# Mutational analysis of a nanobody against Immunity protein 51

The target was Immunity protein 51 from Chryseolinea, possibly a single domain of it.

Target sequence: MSLLSSTRYKFSFRPAYGSDKMLIEFITGAEREEFLPDFLDALKSFNPKLESTLDLWMNDEIQVNVNSDLGNFSLSKDIWGFAFAWADENQQCVKKISDLLAHDHRFEAVDHLDKV

Starting nanobody, numbered sequentially rather than by an antibody scheme: QVQLQESGGGLVQPGGSLRLSCAASGLTSDNYALGWFRQAPGKEREFVAMIWLSNDSTDYADSVKGRFTISRDNGKNTVYLQMDSLKPEDTAVYYCAAKLILPGYGPDGRTPTSWGQGTQVTVSS

Predicted starting complex, target first:
């Protein structure tokens, strides 16, 4: 990995509040226009394809649903840059995505306890 | 109910500075992000900067990083946006905003953004 590339995005792999289901929370950087392309590029070995996009205009939010060799998952983000990836029916998909992001030089895994 | 009141907008020359203020009330905890957005005529409202009340962490849009600084009064819910090295493209209505941040938040746990009424910033020669 080139050390000239700086980390752009911080994320946490953690349970949702009050649940055993895991999700990925993107803590910083998801407001950047490069976020979705960089995220999909980090997963490129598993052939991610955008299946659909939902415009949740009342919340200033979008949700993309993605097919991949890891399974199907969803990613959402709002205008603040709060963003999440999840797959309620395929928790191993979310875990593998987290592992891939942790090995990508643009992404940094952080402990969810470093936040509210 | 969260209420937000902005002040400090105005007319300024390119390269000049302004400081915006936002007084927030009705916050029930420190689990909020407070921040600034802006909207130029005919464009979508865009993120500028935010601060997490729980730990004072900050984040900025790339277009303002290094020129704008978000801050707040120690232990209070008044936030400031210091805008330096202003450019004509910074011309917009600036909105203070607040969002309750819940642990484990996902699409089913969406929280709405509370908005101020906006303050005009005009950068022109």

All structures and binding changes were computed predictions, not measurements.

## 1. S54A

The S54A form of the binder was predicted to grip the target about as tightly as the starting nanobody, which remained the parent sequence. Neither serine nor alanine at this CDR2 position made a stable target contact, so the hydroxyl appeared dispensable.

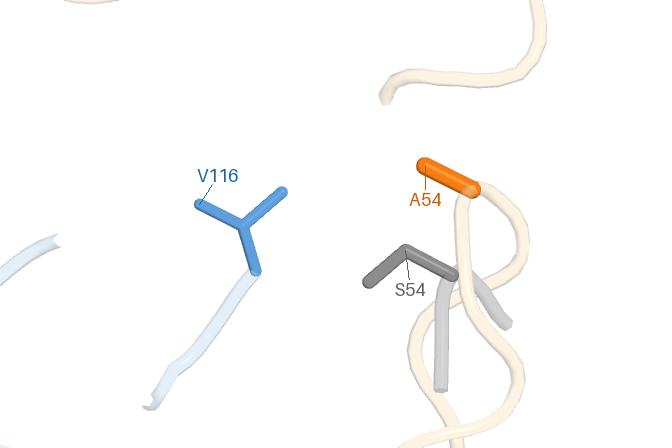
S54A near target V116, with the old side chain in gray, the new one in orange and the target residue in blue. The close-ups each come from a single predicted structure, whose polar contacts are dashed; the description keeps to bonds found in a majority of the models.

## 2. S54N

The S54N mutant looked neutral in the prediction and was not retained. The longer amide side chain only grazed target V116, while nearby binder W52 lost its packing against target K115.

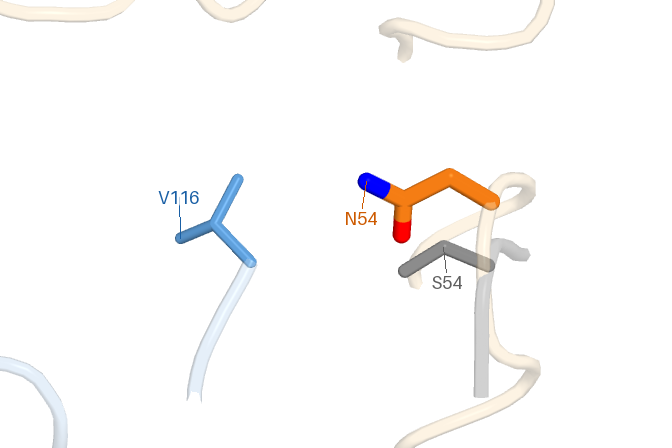
S54N shown with target V116.

## 3. G104K+R110E

All told, the G104K+R110E variant was predicted to bind much like the parent sequence, and was set aside. In CDR3, K104 packed against target Y17, which glycine had only brushed. Binder R110 had formed a salt bridge with target E61 and a hydrogen bond with target Q63. Glutamate lost both, lying against target N59 and E61 and near the like charges of E61 and D78. Binder W52 also lost contact with target K115. The new packing may have offset the repulsion, but the mutations were not separated.

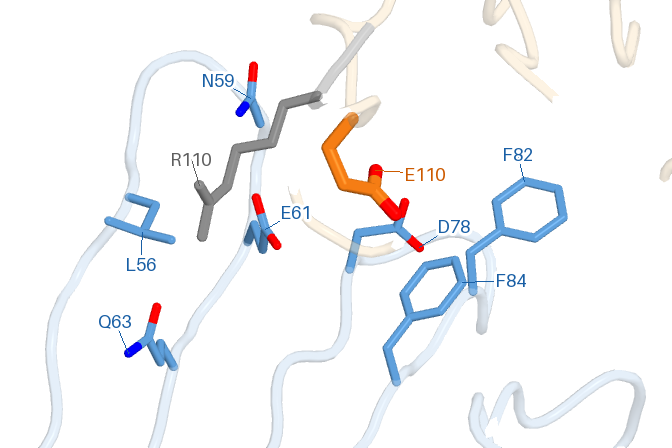
R110E among target residues including N59, E61, Q63 and D78.

## 4. A97I

Taken alone, A97I was predicted to weaken binding greatly, and it was rejected. Binder A97, at the base of CDR3, had packed against target W80, whereas the mutant could not be placed reliably on the target. The space beside the indole ring probably accommodated a methyl group but not a larger, β-branched side chain.

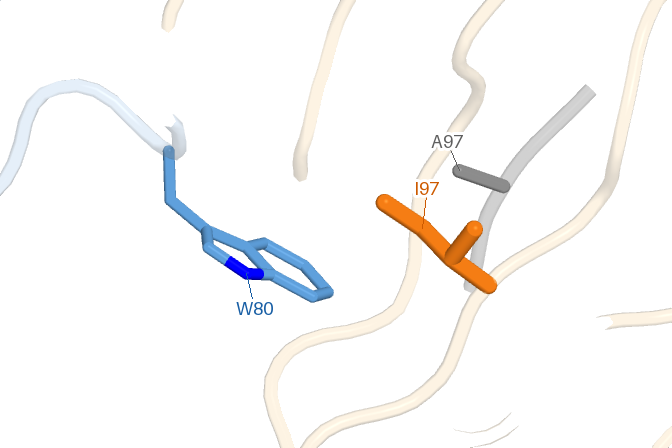
A97I shown with target W80.

## 5. P103I+Y105H

The P103I+Y105H form was expected to hold the target about as tightly as the parent sequence and was not kept. In CDR3, proline's glancing contact with target Y17 gave way to isoleucine packing against target V116. Histidine lost the contact that binder Y105 had made with target F84, so one hydrophobic contact may have replaced another.

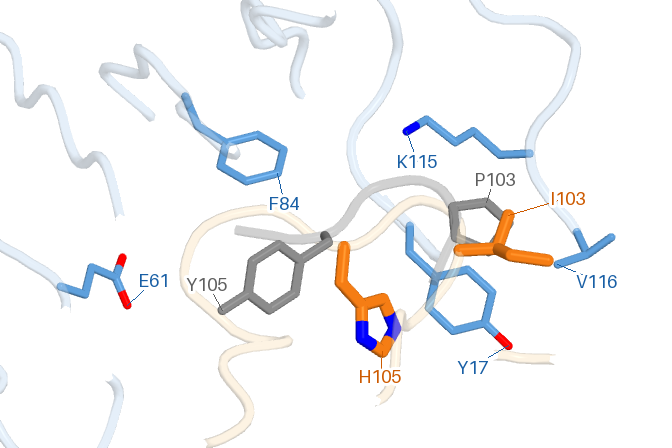
P103I+Y105H with target Y17, E61, F84, K115 and V116.

## 6. D59E+I101T

The D59E+I101T mutant appeared to make little difference to modelled binding, and the parent sequence stood. In CDR2, the longer E59 reached target T28 but still placed a negative charge near target E31. In CDR3, threonine preserved isoleucine's contact with target F82. Binder W52 and Y105 lost their packing against target K115 and F84, respectively, at no evident net cost.

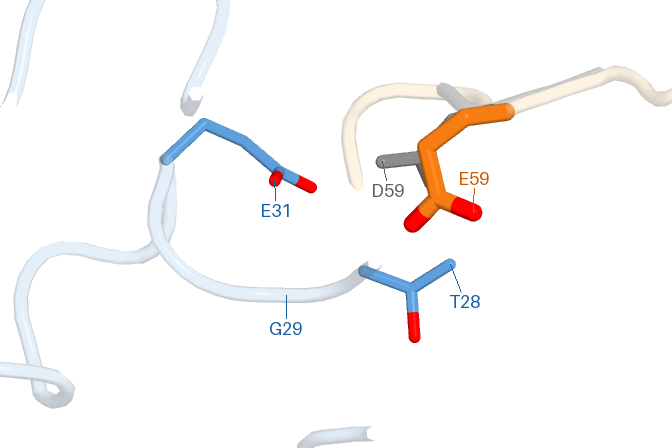
D59E with target T28, G29 and E31.

## 7. I101V+P103Y

Overall, the I101V+P103Y variant was computed to bind about as strongly as the parent sequence and was not adopted. The smaller V101 still reached target F82, suggesting that this contact did not require isoleucine. Y103 packed against target K115 in place of proline's slight contact with target Y17, while binder W52 lost its own contact with that lysine.

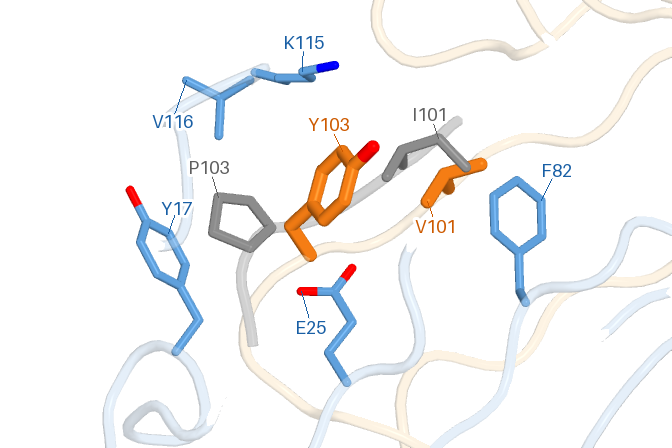
I101V+P103Y with target Y17, E25, F82, K115 and V116.

## 8. W52I

On its own, W52I left predicted affinity roughly unchanged and was not carried forward. The CDR2 tryptophan had rested against target F82 and K115, whereas isoleucine merely skimmed target V116. The large ring therefore seemed to contribute less than its contacts suggested.

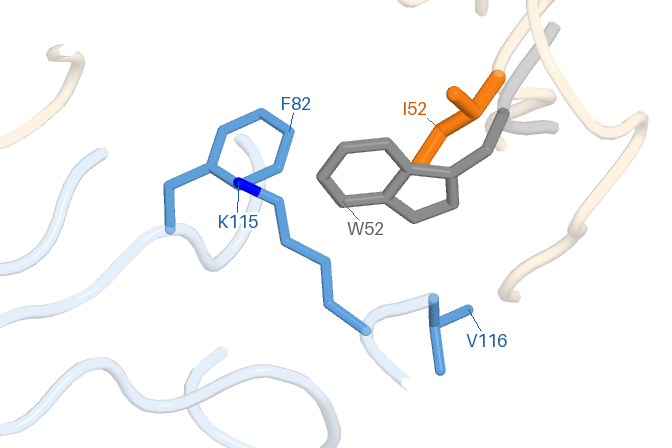
W52I with target F82, K115 and V116.

## 9. K99L

The K99L form of the binder was predicted to grip the target far less tightly and was discarded. In CDR3, K99 had formed a salt bridge with target D78 and packed against target W80 and F82. The leucine mutant had no dependable binding orientation. The arrangement adopted by this parent sequence may have relied on the charge pair, or may have been unable to fit leucine's branched end.

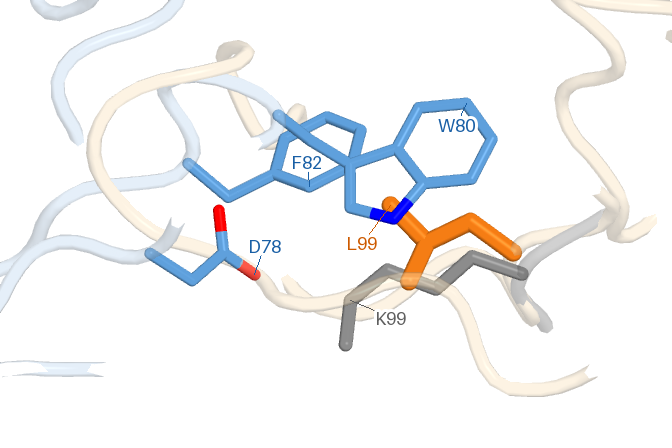
K99L, overlaid on the parent sequence's pose, with target D78, W80 and F82.

## 10. S54G

The S54G mutant looked equivalent to the parent sequence in the prediction and was not retained. Glycine, like serine, made no persistent target contact. Together with the alanine and asparagine mutants, this suggested that binder position 54 tolerated a range of small residues.

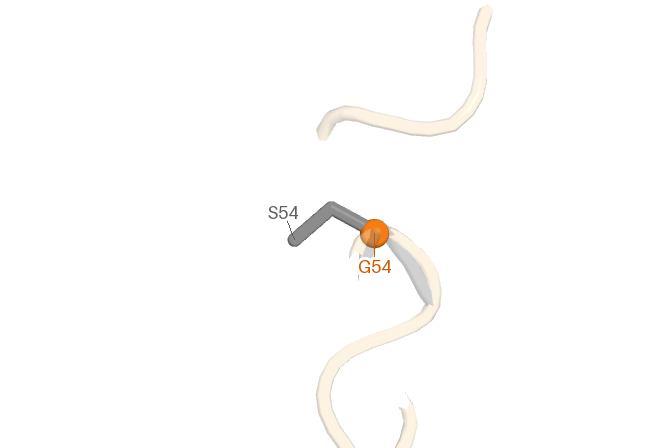
S54G, with the old binder overlaid on the new pose and no target residue close enough to draw.

## 11. A33I+W52F

All told, the A33I+W52F variant was predicted to bind the target more strongly, and it became the parent sequence. Both positions kept their partners: I33 in CDR1 packed against target W80 and F82, and F52 in CDR2 against target F82 and K115.

The binder shifted, however. Its framework residue F47 gained contact with target W80, and its Y105 moved from target F84 to K21. Binder K99 lost the salt bridge with target D78, and binder D62 approached the like charge of target E31. A larger aliphatic residue beside a smaller ring may have fitted the target's aromatic pair better, although neither mutation was tested alone.

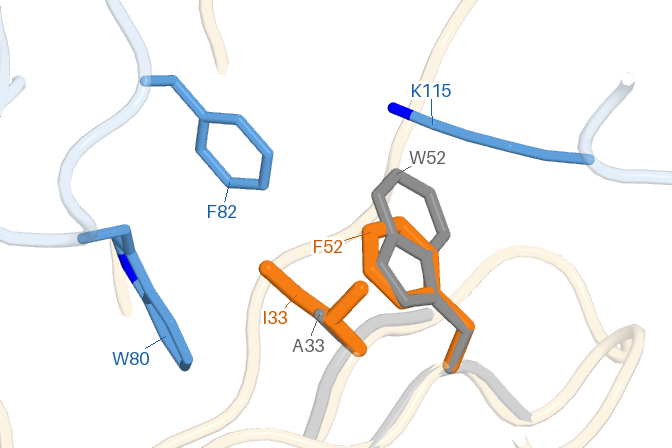
A33I+W52F, with the old binder overlaid on the new pose, beside target W80, F82 and K115.

## 12. T113N

Taken alone, T113N was predicted to tighten binding, and it was carried forward. The CDR3 threonine had packed against target W80 and hydrogen-bonded to it. Asparagine kept both interactions and added hydrogen bonds to target D60 and the backbone of target N59, along with a backbone-to-backbone bond to target M58. Elsewhere, binder R45 gained packing against target I79, and binder Y105 lost contact with target D88. The longer amide, able to donate and accept hydrogen bonds, probably helped by linking the tryptophan to the neighbouring polar segment.

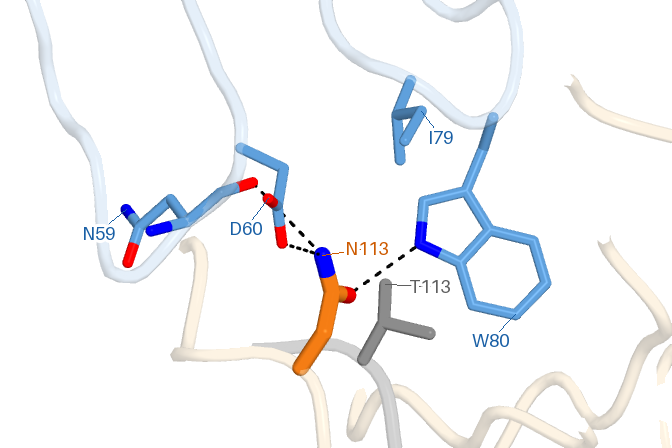
T113N with target N59, D60, I79 and W80.

## 13. K99V

The K99V form was expected to grip the target about as tightly as the parent sequence and was not kept. Valine, like lysine, packed against target W80. Binder P103 gained contact with target G18, and binder D108 with target L23 and F84, while binder G104 lost a backbone hydrogen bond to target Y17. The salt bridge to target D78 was already absent, which may explain the contrast with K99L, although both the substituted residue and the background differed.

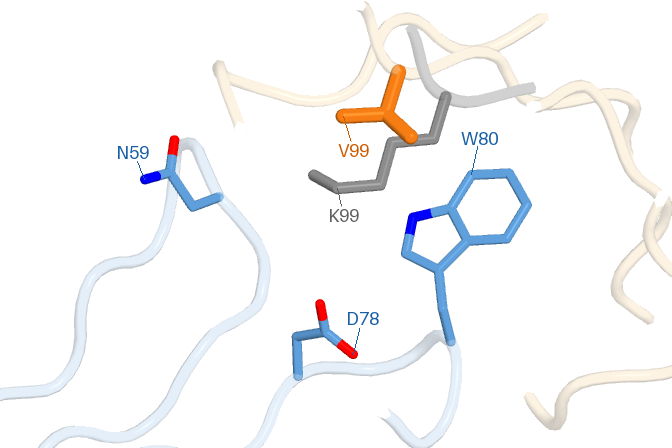
K99V with target N59, D78 and W80.

## 14. Y105L

The Y105L mutant appeared neutral for computed binding, leaving the parent sequence unchanged. By this stage the CDR3 tyrosine only brushed target A16 and L23, and leucine made no lasting contact. There was apparently little to lose with the ring.

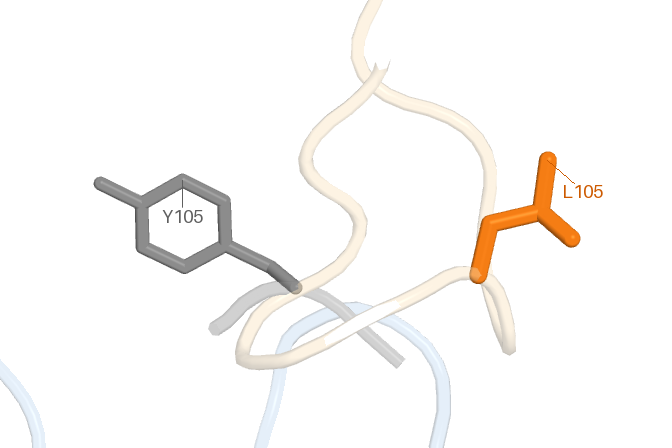
Y105L, with the old binder overlaid on the new pose and no target residue near enough to show.

## 15. Y105H+G106T

Overall, the Y105H+G106T variant was predicted to bind more strongly and became the parent sequence. H105 remained peripheral, grazing target A16 and Y17. T106 packed against target W86 and D88, where glycine had made no stable contact. Binder R110 also gained packing against target W86, and binder D62 no longer lay near target E31. Threonine may have added contact surface and restrained CDR3, but its effect was not isolated from that of histidine.

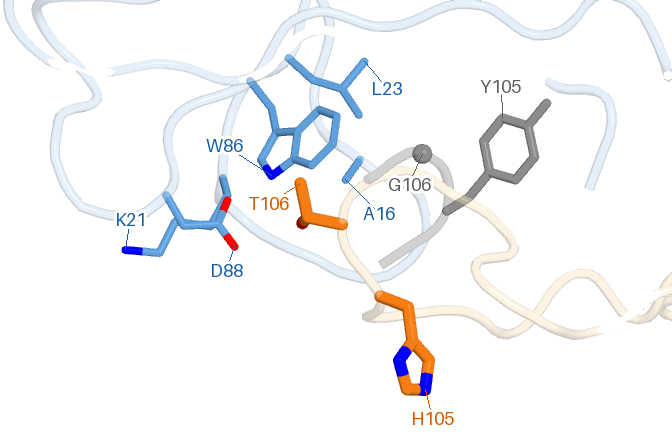
Y105H+G106T, with the old binder overlaid on the new pose, beside target A16, K21, L23, W86 and D88.

## 16. S57N+D108L

The S57N+D108L mutant looked like a step backward in predicted binding and was rejected. Neither residue at CDR2 position 57 contacted the target consistently. In CDR3, D108 had formed a salt bridge with target R14, packed against target Y17 and hydrogen-bonded to its backbone. Leucine instead lay against target F82. Binder S54 and G104 also lost hydrogen bonds to the target backbone, and new contacts from binder P103 and H105 apparently did not compensate. Loss of the aspartate's polar interactions was a plausible cause, though this double mutant could not establish it.

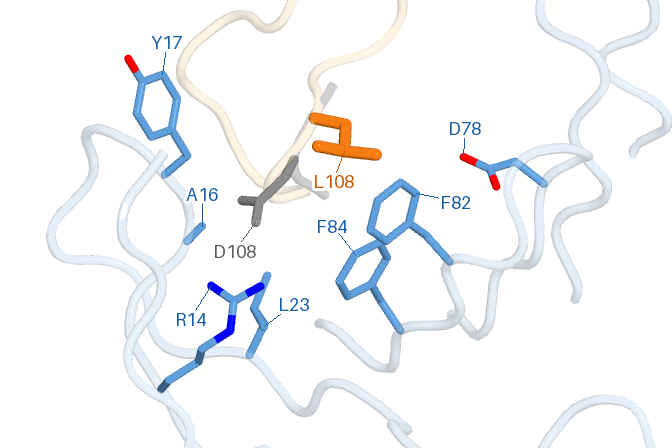
D108L in the double mutant, with target residues including R14, Y17, F82 and F84.

## 17. D108L

The D108L form of the binder was predicted to grip the target less tightly and was also rejected. Leucine packed against target F82 and F84 but gave up the interactions with target R14 and Y17. Binder T106 and N113 lost packing against target D88 and W80, respectively. This mutation was thus sufficient for the setback, probably because hydrophobic contact could not replace a carboxylate paired with an arginine and the target backbone.

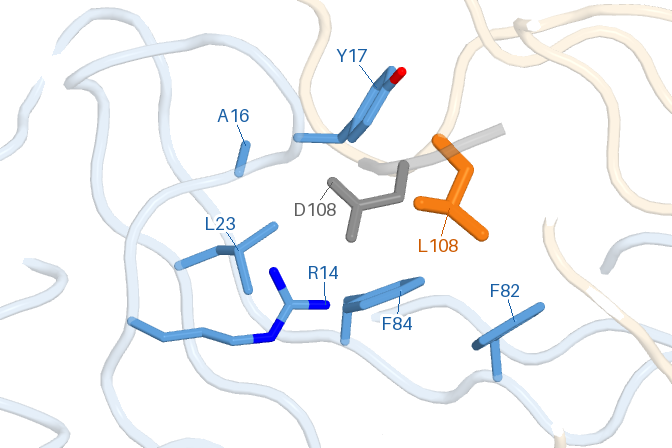
D108L with target R14, A16, Y17, L23, F82 and F84.

## 18. S57N

Taken alone, the S57N variant was predicted to bind about as tightly as the parent sequence and was not retained. N57 gained a hydrogen bond to the backbone of target D114, while binder S54 lost one to the backbone of target K115. This apparently even exchange supported D108L as the harmful mutation in the pair.

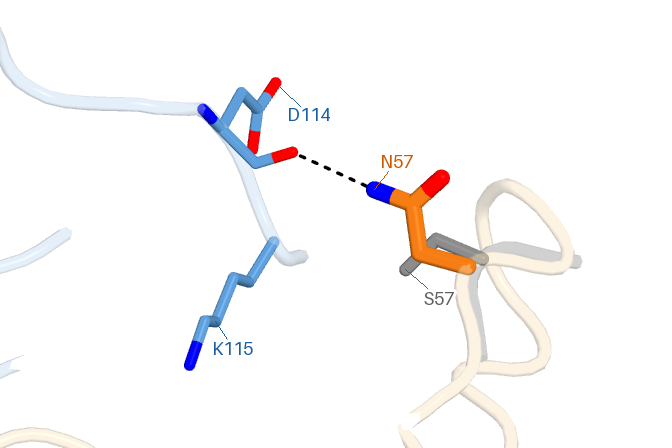
S57N with target D114 and K115.

## Final design and interface preferences

The best design carried A33I+W52F+Y105H+G106T+T113N. It was predicted to bind far better than the starting nanobody, and its interface was modelled with confidence.

Final sequence: QVQLQESGGGLVQPGGSLRLSCAASGLTSDNYILGWFRQAPGKEREFVAMIFLSNDSTDYADSVKGRFTISRDNGKNTVYLQMDSLKPEDTAVYYCAAKLILPGHTPDGRTPNSWGQGTQVTVSS

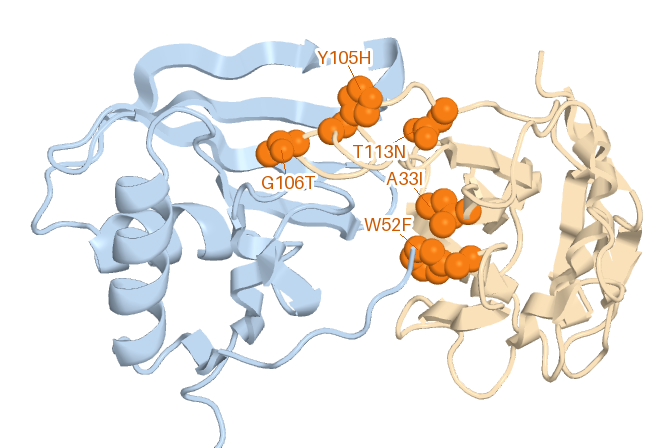
The final complex, with the target in pale blue, the binder in pale orange and side chains that differ from the start as orange spheres.

The predictions favored a close, largely hydrophobic fit around target I79, W80 and F82, supplied by binder I33, F37, F47, M50, F52 and a small residue at position 97. Around this core, they favored an amide at binder position 113 to link target M58, N59, D60 and W80, and an aspartate at 108 to engage target R14 and Y17. Binder T106, introduced together with H105, joined P107 and R110 in covering target W86.

Binder positions 54, 57, 101, 103 and 105 tolerated the substitutions tried, and even charge reversal at 110 was neutral alongside G104K. The predictions disfavored the bulk of isoleucine at 97, leucine in place of the carboxylate at 108, and leucine at 99 while that lysine still paired with target D78.